Mutating a nanobody against a Caulobacter DUF1801 domain-containing protein

Target sequence: MVQSRAANVDDFMQEVAPERRPALDQLRTLCLRAFGPESECMAFGMPAYGPPKLPWIAFNSQKQHIAFYVGQTAMEAFSARLADIDHGKGCVRWRRPDKMDFDLIADMLEHVRLRTKQDPA

Starting nanobody (VHH) sequence: QVQLVESGGGLVQSGDSLRLSCTASGRLSNLAFIGWYRQAPGKRRELVADISRRGNTEYADSVKGRFTISRDNTKDTVYLQMNSLKPEDTAVYYCNAVSIREAGFYWGKGTQVTVSS

Here is the predicted structure of the unmutated complex.
Amino acid sequence: MVQSRAANVDDFMQEVAPERRPALDQLRTLCLRAFGPESECMAFGMPAYGPPKLPWIAFNSQKQHIAFYVGQTAMEAFSARLADIDHGKGCVRWRRPDKMDFDLIADMLEHVRLRTKQDPA
Amino acid sequence: QVQLVESGGGLVQSGDSLRLSCTASGRLSNLAFIGWYRQAPGKRRELVADISRRGNTEYADSVKGRFTISRDNTKDTVYLQMNSLKPEDTAVYYCNAVSIREAGFYWGKGTQVTVSS
């Protein structure tokens, strides 16, 4: 996992390779709209949304792929739609930015947003 | 590129109702979130009401129970029904959206709502 030393997400975005930057800008825009600008921080060396010690969402540009972290509960809720997509226990991965499924991403963000409104237990 | 056009603002009295419309130049299904912000003089722009493309809604606490956001995908239009209006609701109301197809926040030019006591 590649960790950035950037102090904020604006600086992180300047570190992103030009070919990935438009897709990560789009992902950032969706996250900001879903959770608000006050939720945005750097956590674990990457852009994150929510409490800094336990963010609801994070994303990163790693050596081989773009990673989108939504947590295990969301991964289980979307398991059928993730069946043919490279994913781990708590994240979805895309090697190519043009393959990122922004329909899925938007639906996962909405799912996480609803859960944060119902108060994290 | 998405264009948003608001309509329905005006001058009303306290207790009145008003309905705002926001029509998108493209399909609403290409928008992840679309909703209404407002800005009163000297205040920060604040979220009023929001609707996702799956139809889930969010409201500011100050308008819950009085305002209702809805969407009509056949007209690519989002509505804000504002009931029991108060002078505190006086603001410019802006339609805002984000797309699932490209980065960026899209803003309408705003429509003035003025509620007299």

The site lay on a helical surface of the target, formed by a stretch from Pro22 to Ala34 and another from Phe102 to Lys117. The nanobody's CDR2 faced mainly target Asp103, Asp107, Glu110 and Arg113. Its CDR3 lay across Gln26, Thr29, Arg33 and Phe102, while Phe33 of CDR1 rested between the two stretches.

All structures and binding effects here were computed, and none was checked by experiment. Residues are numbered sequentially along each chain, without an antibody numbering scheme. Mutations are always in the nanobody, and each design was compared with the baseline, the best design up to that point.

1. Arg101His in CDR3 ranked about level with the baseline. Arginine had formed a salt bridge with target Asp103, whereas histidine only grazed Gln26, Phe102 and Asp103. The salt bridge appeared dispensable, but the starting design remained the baseline.

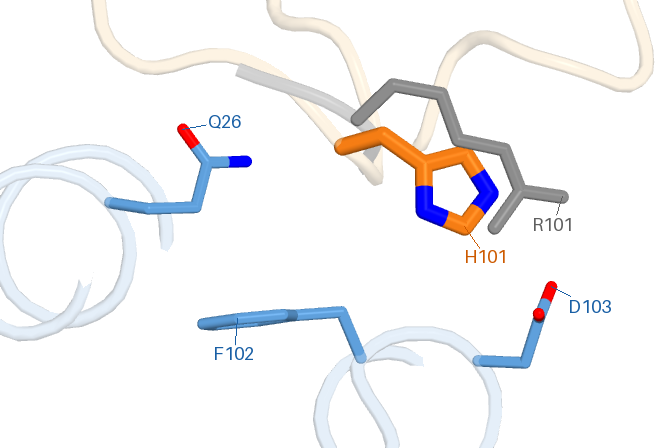
Arg101His beside target Gln26, Phe102 and Asp103, with the old side chain gray, the new one orange and target residues blue. Each close-up shows one of several predicted models, with close polar atoms joined by dashes; the description keeps to bonds found in a majority of the models.

2. Ile34Glu in CDR1 gave a large predicted loss. Isoleucine had made only marginal contact with target Arg33, and the mutant could not be placed reliably. This position usually points into the nanobody core, where a buried charge would probably disturb the loop.

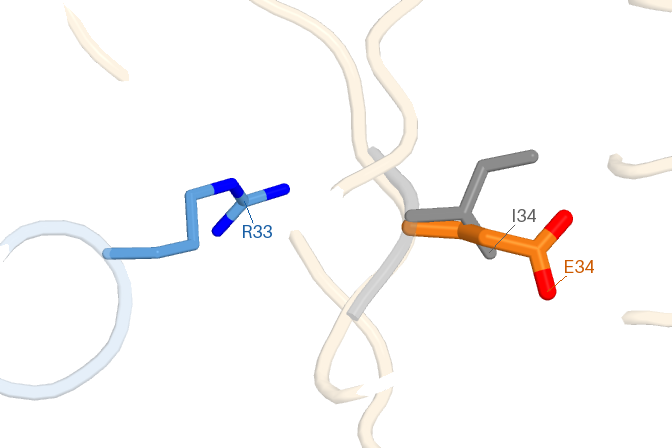
Ile34Glu, overlaid on the baseline pose, near target Arg33.

3. Arg53His in CDR2 ranked higher and became the baseline. Arginine had engaged target Asp103 through packing, a salt bridge and a hydrogen bond to its backbone. Histidine instead packed against Ala106 and hydrogen-bonded to Asp107. Nanobody Asp50 gained packing on target Arg33, and Ile100 on Ala106, although the Asp50 salt bridge to Arg113 and the Ser52 packing on Glu110 disappeared. The compact ring may have let the loops settle better against the helices.

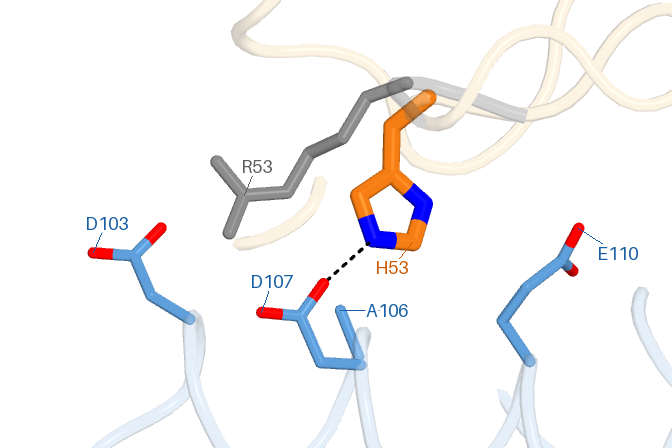
Arg53His with target Asp103, Ala106, Asp107 and Glu110.

4. Phe33Tyr in CDR1 was far inferior by the score. Phenylalanine had rested against target Arg33, Ala34 and Arg113, and with tyrosine the model found no dependable arrangement. The added hydroxyl may have lacked room or a polar partner.

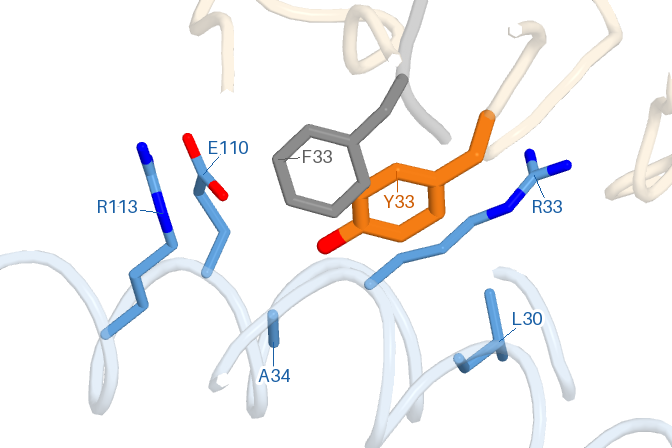
Phe33Tyr among target Leu30, Arg33, Ala34, Glu110 and Arg113.

5. Asn56Ile in CDR2 ranked much lower, with an uncertain binding pose. Asparagine had hydrogen-bonded to target Glu110 and packed against Glu110 and Leu114. Isoleucine might suit the leucine, but its side chain cannot donate a hydrogen bond to the carboxylate, a likely reason for the drop.

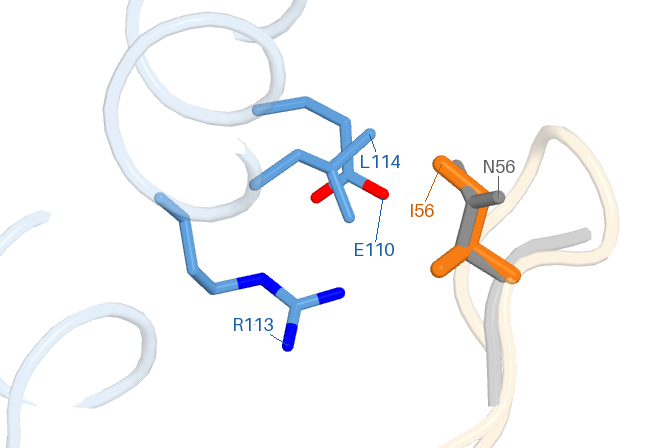
Asn56Ile, overlaid on the baseline pose, near target Glu110, Arg113 and Leu114.

6. Asn96Gln, at the base of CDR3, brought a large predicted loss. Asparagine had hydrogen-bonded to target Arg33, and the mutant yielded no trustworthy complex. Glutamine retains the amide but adds a methylene, suggesting that reach mattered here.

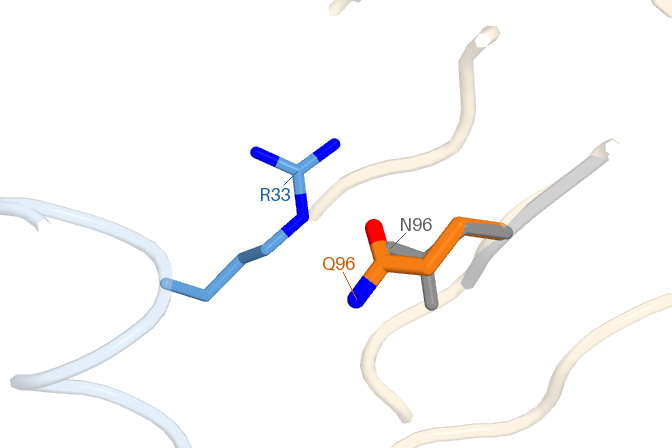
Asn96Gln, overlaid on the baseline pose, beside target Arg33.

7. Ser52Pro in CDR2 ranked far below the baseline. Serine had hydrogen-bonded to target Glu110, and the mutant's placement was unresolved. Proline removes the hydroxyl and restricts the backbone, and either effect could have been responsible.

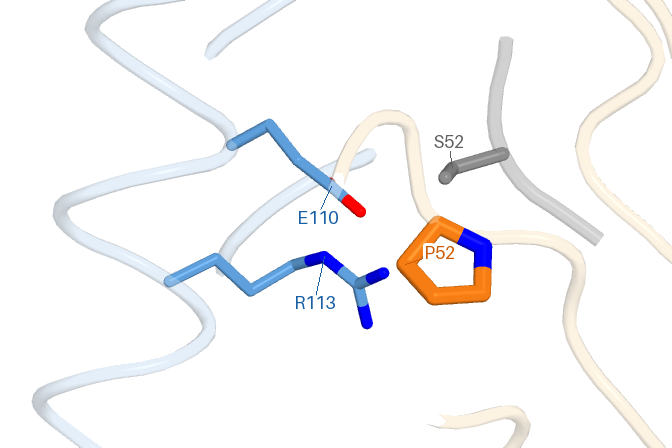
Ser52Pro, overlaid on the baseline pose, near target Glu110 and Arg113.

8. Asp50Tyr in CDR2 was markedly inferior by the score. Aspartate had packed against target Arg33 and formed a salt bridge with it. Tyrosine removed the charge and added bulk, plausibly explaining why no convincing pose emerged.

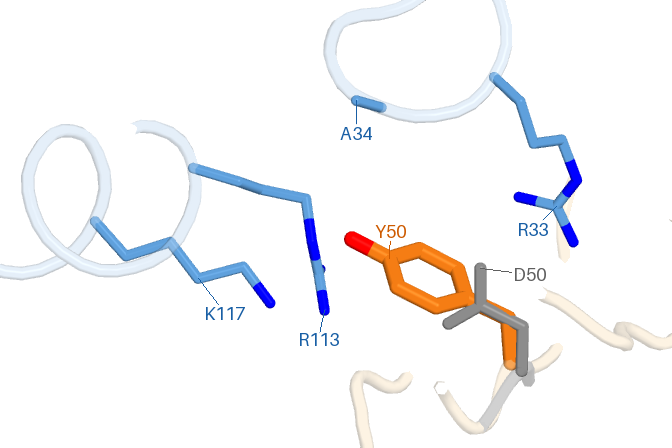
Asp50Tyr, overlaid on the baseline pose, with target Arg33, Ala34, Arg113 and Lys117.

9. Asn96Asp produced a large predicted loss. Although aspartate might seem a natural replacement for the amide that hydrogen-bonded to target Arg33, the modeled complex was unreliable. Together with the glutamine result, this suggested a need for both short length and neutrality, perhaps because nanobody Asp50 already supplied a negative charge nearby.

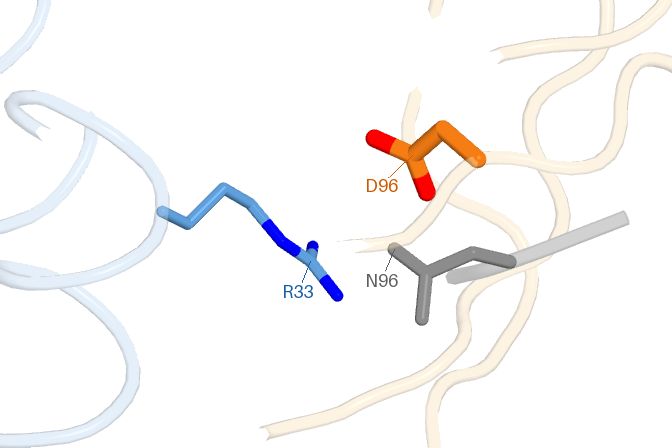
Asn96Asp beside target Arg33.

10. Phe33Lys ranked much lower and had no well-defined pose. It replaced the ring lying against target Arg33, Ala34 and Arg113 with a flexible, positive side chain. Lost packing and repulsion from the arginines were both plausible causes.

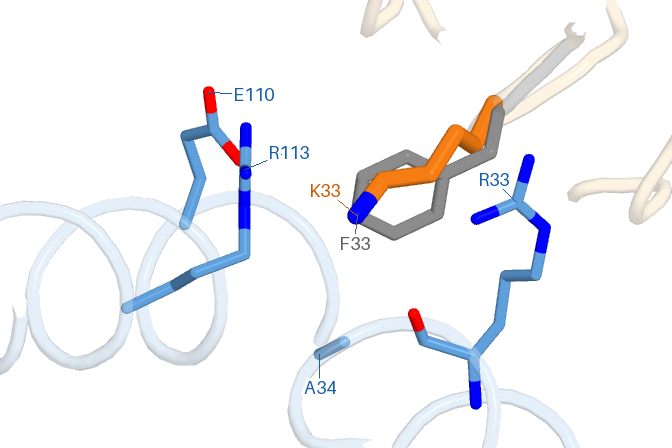
Phe33Lys, overlaid on the baseline pose, among target Arg33, Ala34, Glu110 and Arg113.

11. Asp50Glu led to a large predicted loss. The charge that had paired with target Arg33 was preserved, yet the mutant could not be docked with confidence. The pairing apparently depended on the shorter reach of aspartate.

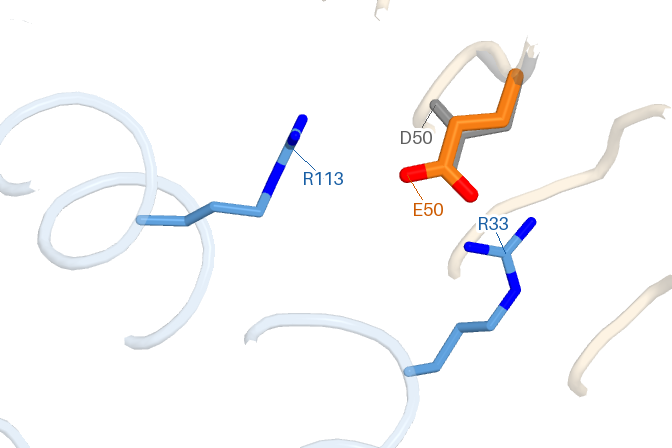
Asp50Glu, overlaid on the baseline pose, near target Arg33 and Arg113.

12. Arg101His, now made alongside His53, was superior by the score and joined the baseline. Histidine replaced the salt bridge to target Asp103 with a hydrogen bond, where in design 1 it had merely brushed that residue. The two designs differed only at position 53, so the benefit appeared to depend on that background. Removing Arg53 may have left Asp103 more accessible to the ring.

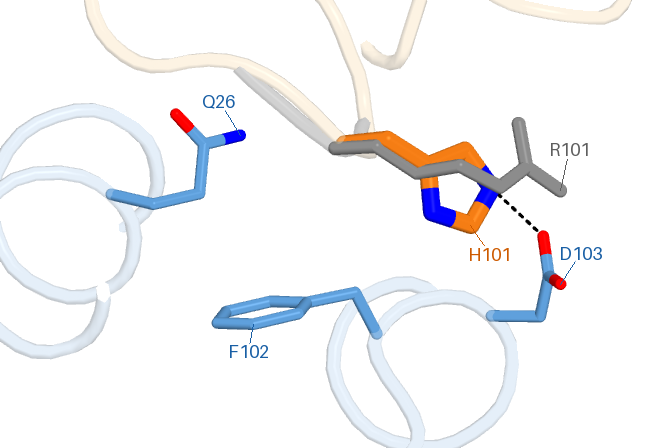
Arg101His with target Gln26, Phe102 and Asp103.

13. Ile100Phe in CDR3 ranked far lower. Isoleucine had packed against target Phe102 and Ala106, while its backbone hydrogen-bonded to Gln26. The mutant's pose was doubtful, suggesting that this hydrophobic patch could not accommodate the larger, flat ring.

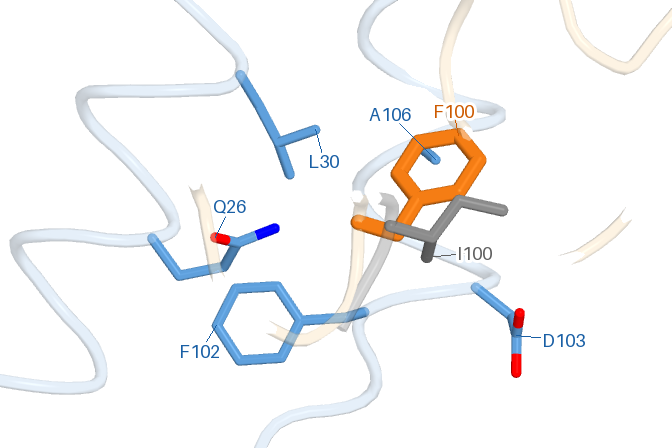
Ile100Phe, overlaid on the baseline pose, among target Gln26, Leu30, Phe102, Asp103 and Ala106.

14. Val98Ala in CDR3 gave a predicted loss. Valine had covered target Thr29 and Arg33, whereas alanine reached only Arg33. Elsewhere, nanobody Asp50 regained its salt bridge to target Arg113, Ser52 packed on Glu110 and His53 packed on Asp107. These additions apparently did not offset the missing hydrophobic bulk, so valine stayed.

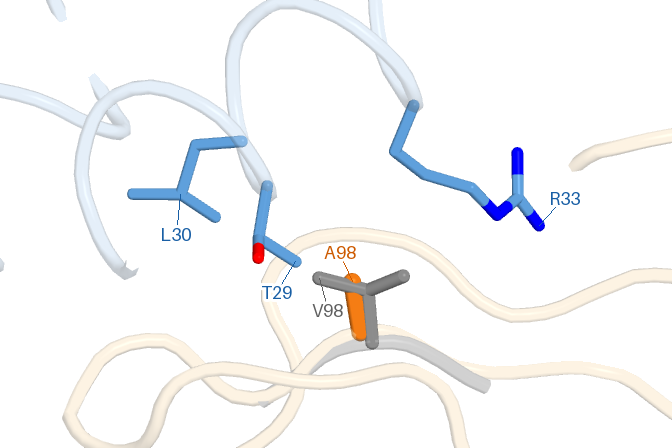
Val98Ala beside target Thr29, Leu30 and Arg33.

15. Asp50Trp was far inferior by the score, with no credible placement. The bulky, neutral indole could not reproduce the salt bridge to target Arg33. As with tyrosine and glutamate, the side chain may also have been too long for the space.

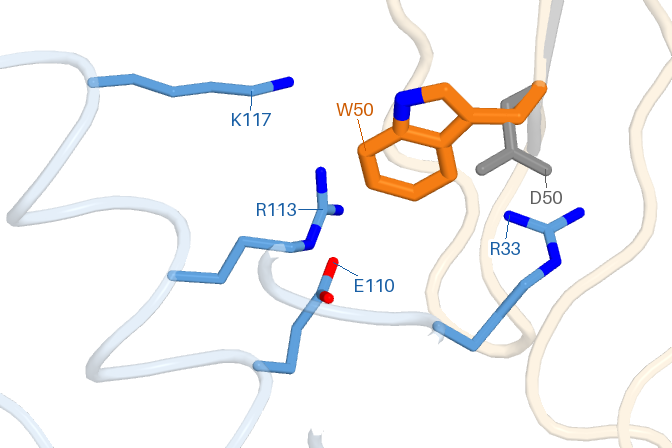
Asp50Trp, overlaid on the baseline pose, with target Arg33, Glu110, Arg113 and Lys117.

16. Ser99Asn in CDR3 caused a large predicted loss. Serine had made a backbone hydrogen bond to target Gln26, while asparagine was left with only a glancing contact to Leu30. Because the lost bond involved the backbone, the larger side chain may have acted by shifting the loop.

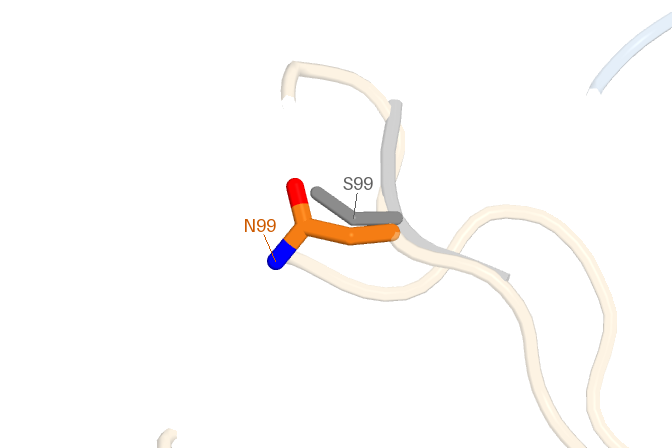
Ser99Asn, with no target residue close enough to be drawn.

17. Asp50Tyr, repeated with both histidines present, again ranked much lower. Tyrosine removed the salt bridge partner of target Arg33, and the pose was once more uncertain. Adding His101 had not relaxed the apparent preference for aspartate.

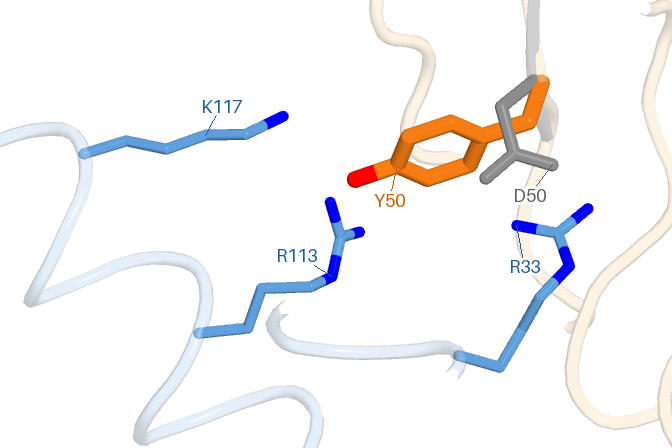
Asp50Tyr, overlaid on the baseline pose, near target Arg33, Arg113 and Lys117.

18. Phe105Trp in CDR3 delivered a predicted gain and was kept. Phenylalanine had packed against target Thr29, Leu32 and Arg33, while tryptophan packed against Arg33 alone. Nanobody Asn56 also lost its packing on target Glu110. These contacts did not explain the gain, although an indole generally makes a stronger cation–π partner for arginine.

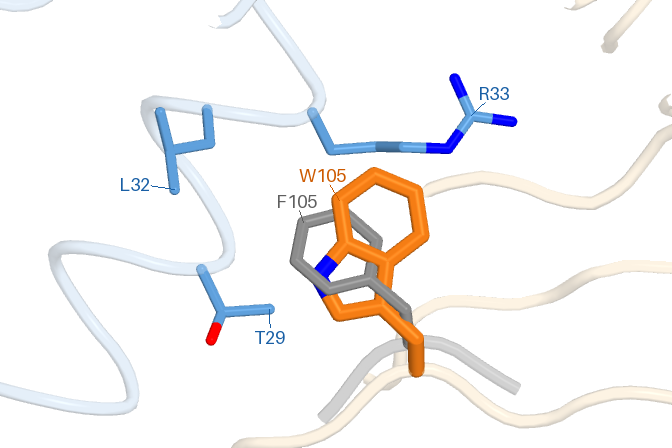
Phe105Trp beside target Thr29, Leu32 and Arg33.

The best design combined Arg53His, Arg101His and Phe105Trp. It ranked far higher than the starting nanobody, and its interface was predicted with confidence.

Final nanobody sequence: QVQLVESGGGLVQSGDSLRLSCTASGRLSNLAFIGWYRQAPGKRRELVADISHRGNTEYADSVKGRFTISRDNTKDTVYLQMNSLKPEDTAVYYCNAVSIHEAGWYWGKGTQVTVSS

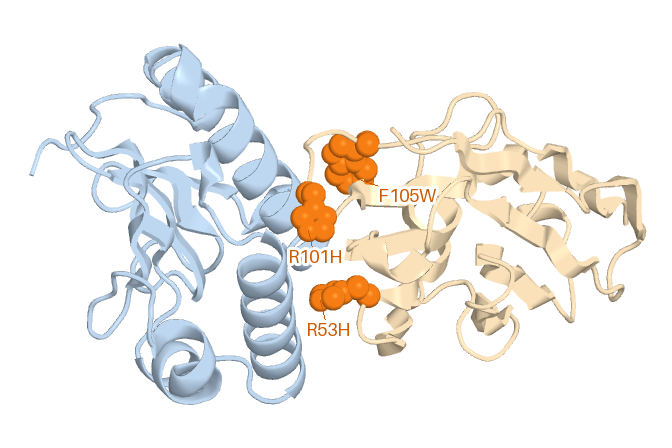
The final complex, with the target pale blue, the nanobody pale orange and side chains that differ from the start as orange spheres.

The predictions favored a binder that closely surrounded target Arg33. On the nanobody, this meant a short acid at 50, a short neutral amide at 96, phenylalanine at 33, valine over alanine at 98 and tryptophan over phenylalanine at 105.

Along the target's acidic stretch, the models favored compact hydrogen-bonding side chains: Ser52 and Asn56 for Glu110, His53 for Asp107 and, with His53 present, His101 for Asp103. Nanobody Ile100 suited the hydrophobic patch at target Phe102 and Ala106, and Ser99 belonged to a CDR3 segment whose backbone held Gln26. Nanobody Glu58 paired with target Arg113 in the final model, but was never varied.

The predictions argued against longer side chains at nanobody positions 50, 96 and 99, an aromatic ring at 100, proline at 52, isoleucine at 56 and new charges at 33, 34 or 96. Even conservative mutations such as Phe33Tyr, Asp50Glu and Asn96Gln were strongly disfavored, suggesting that fit around target Arg33 mattered as much as chemical type.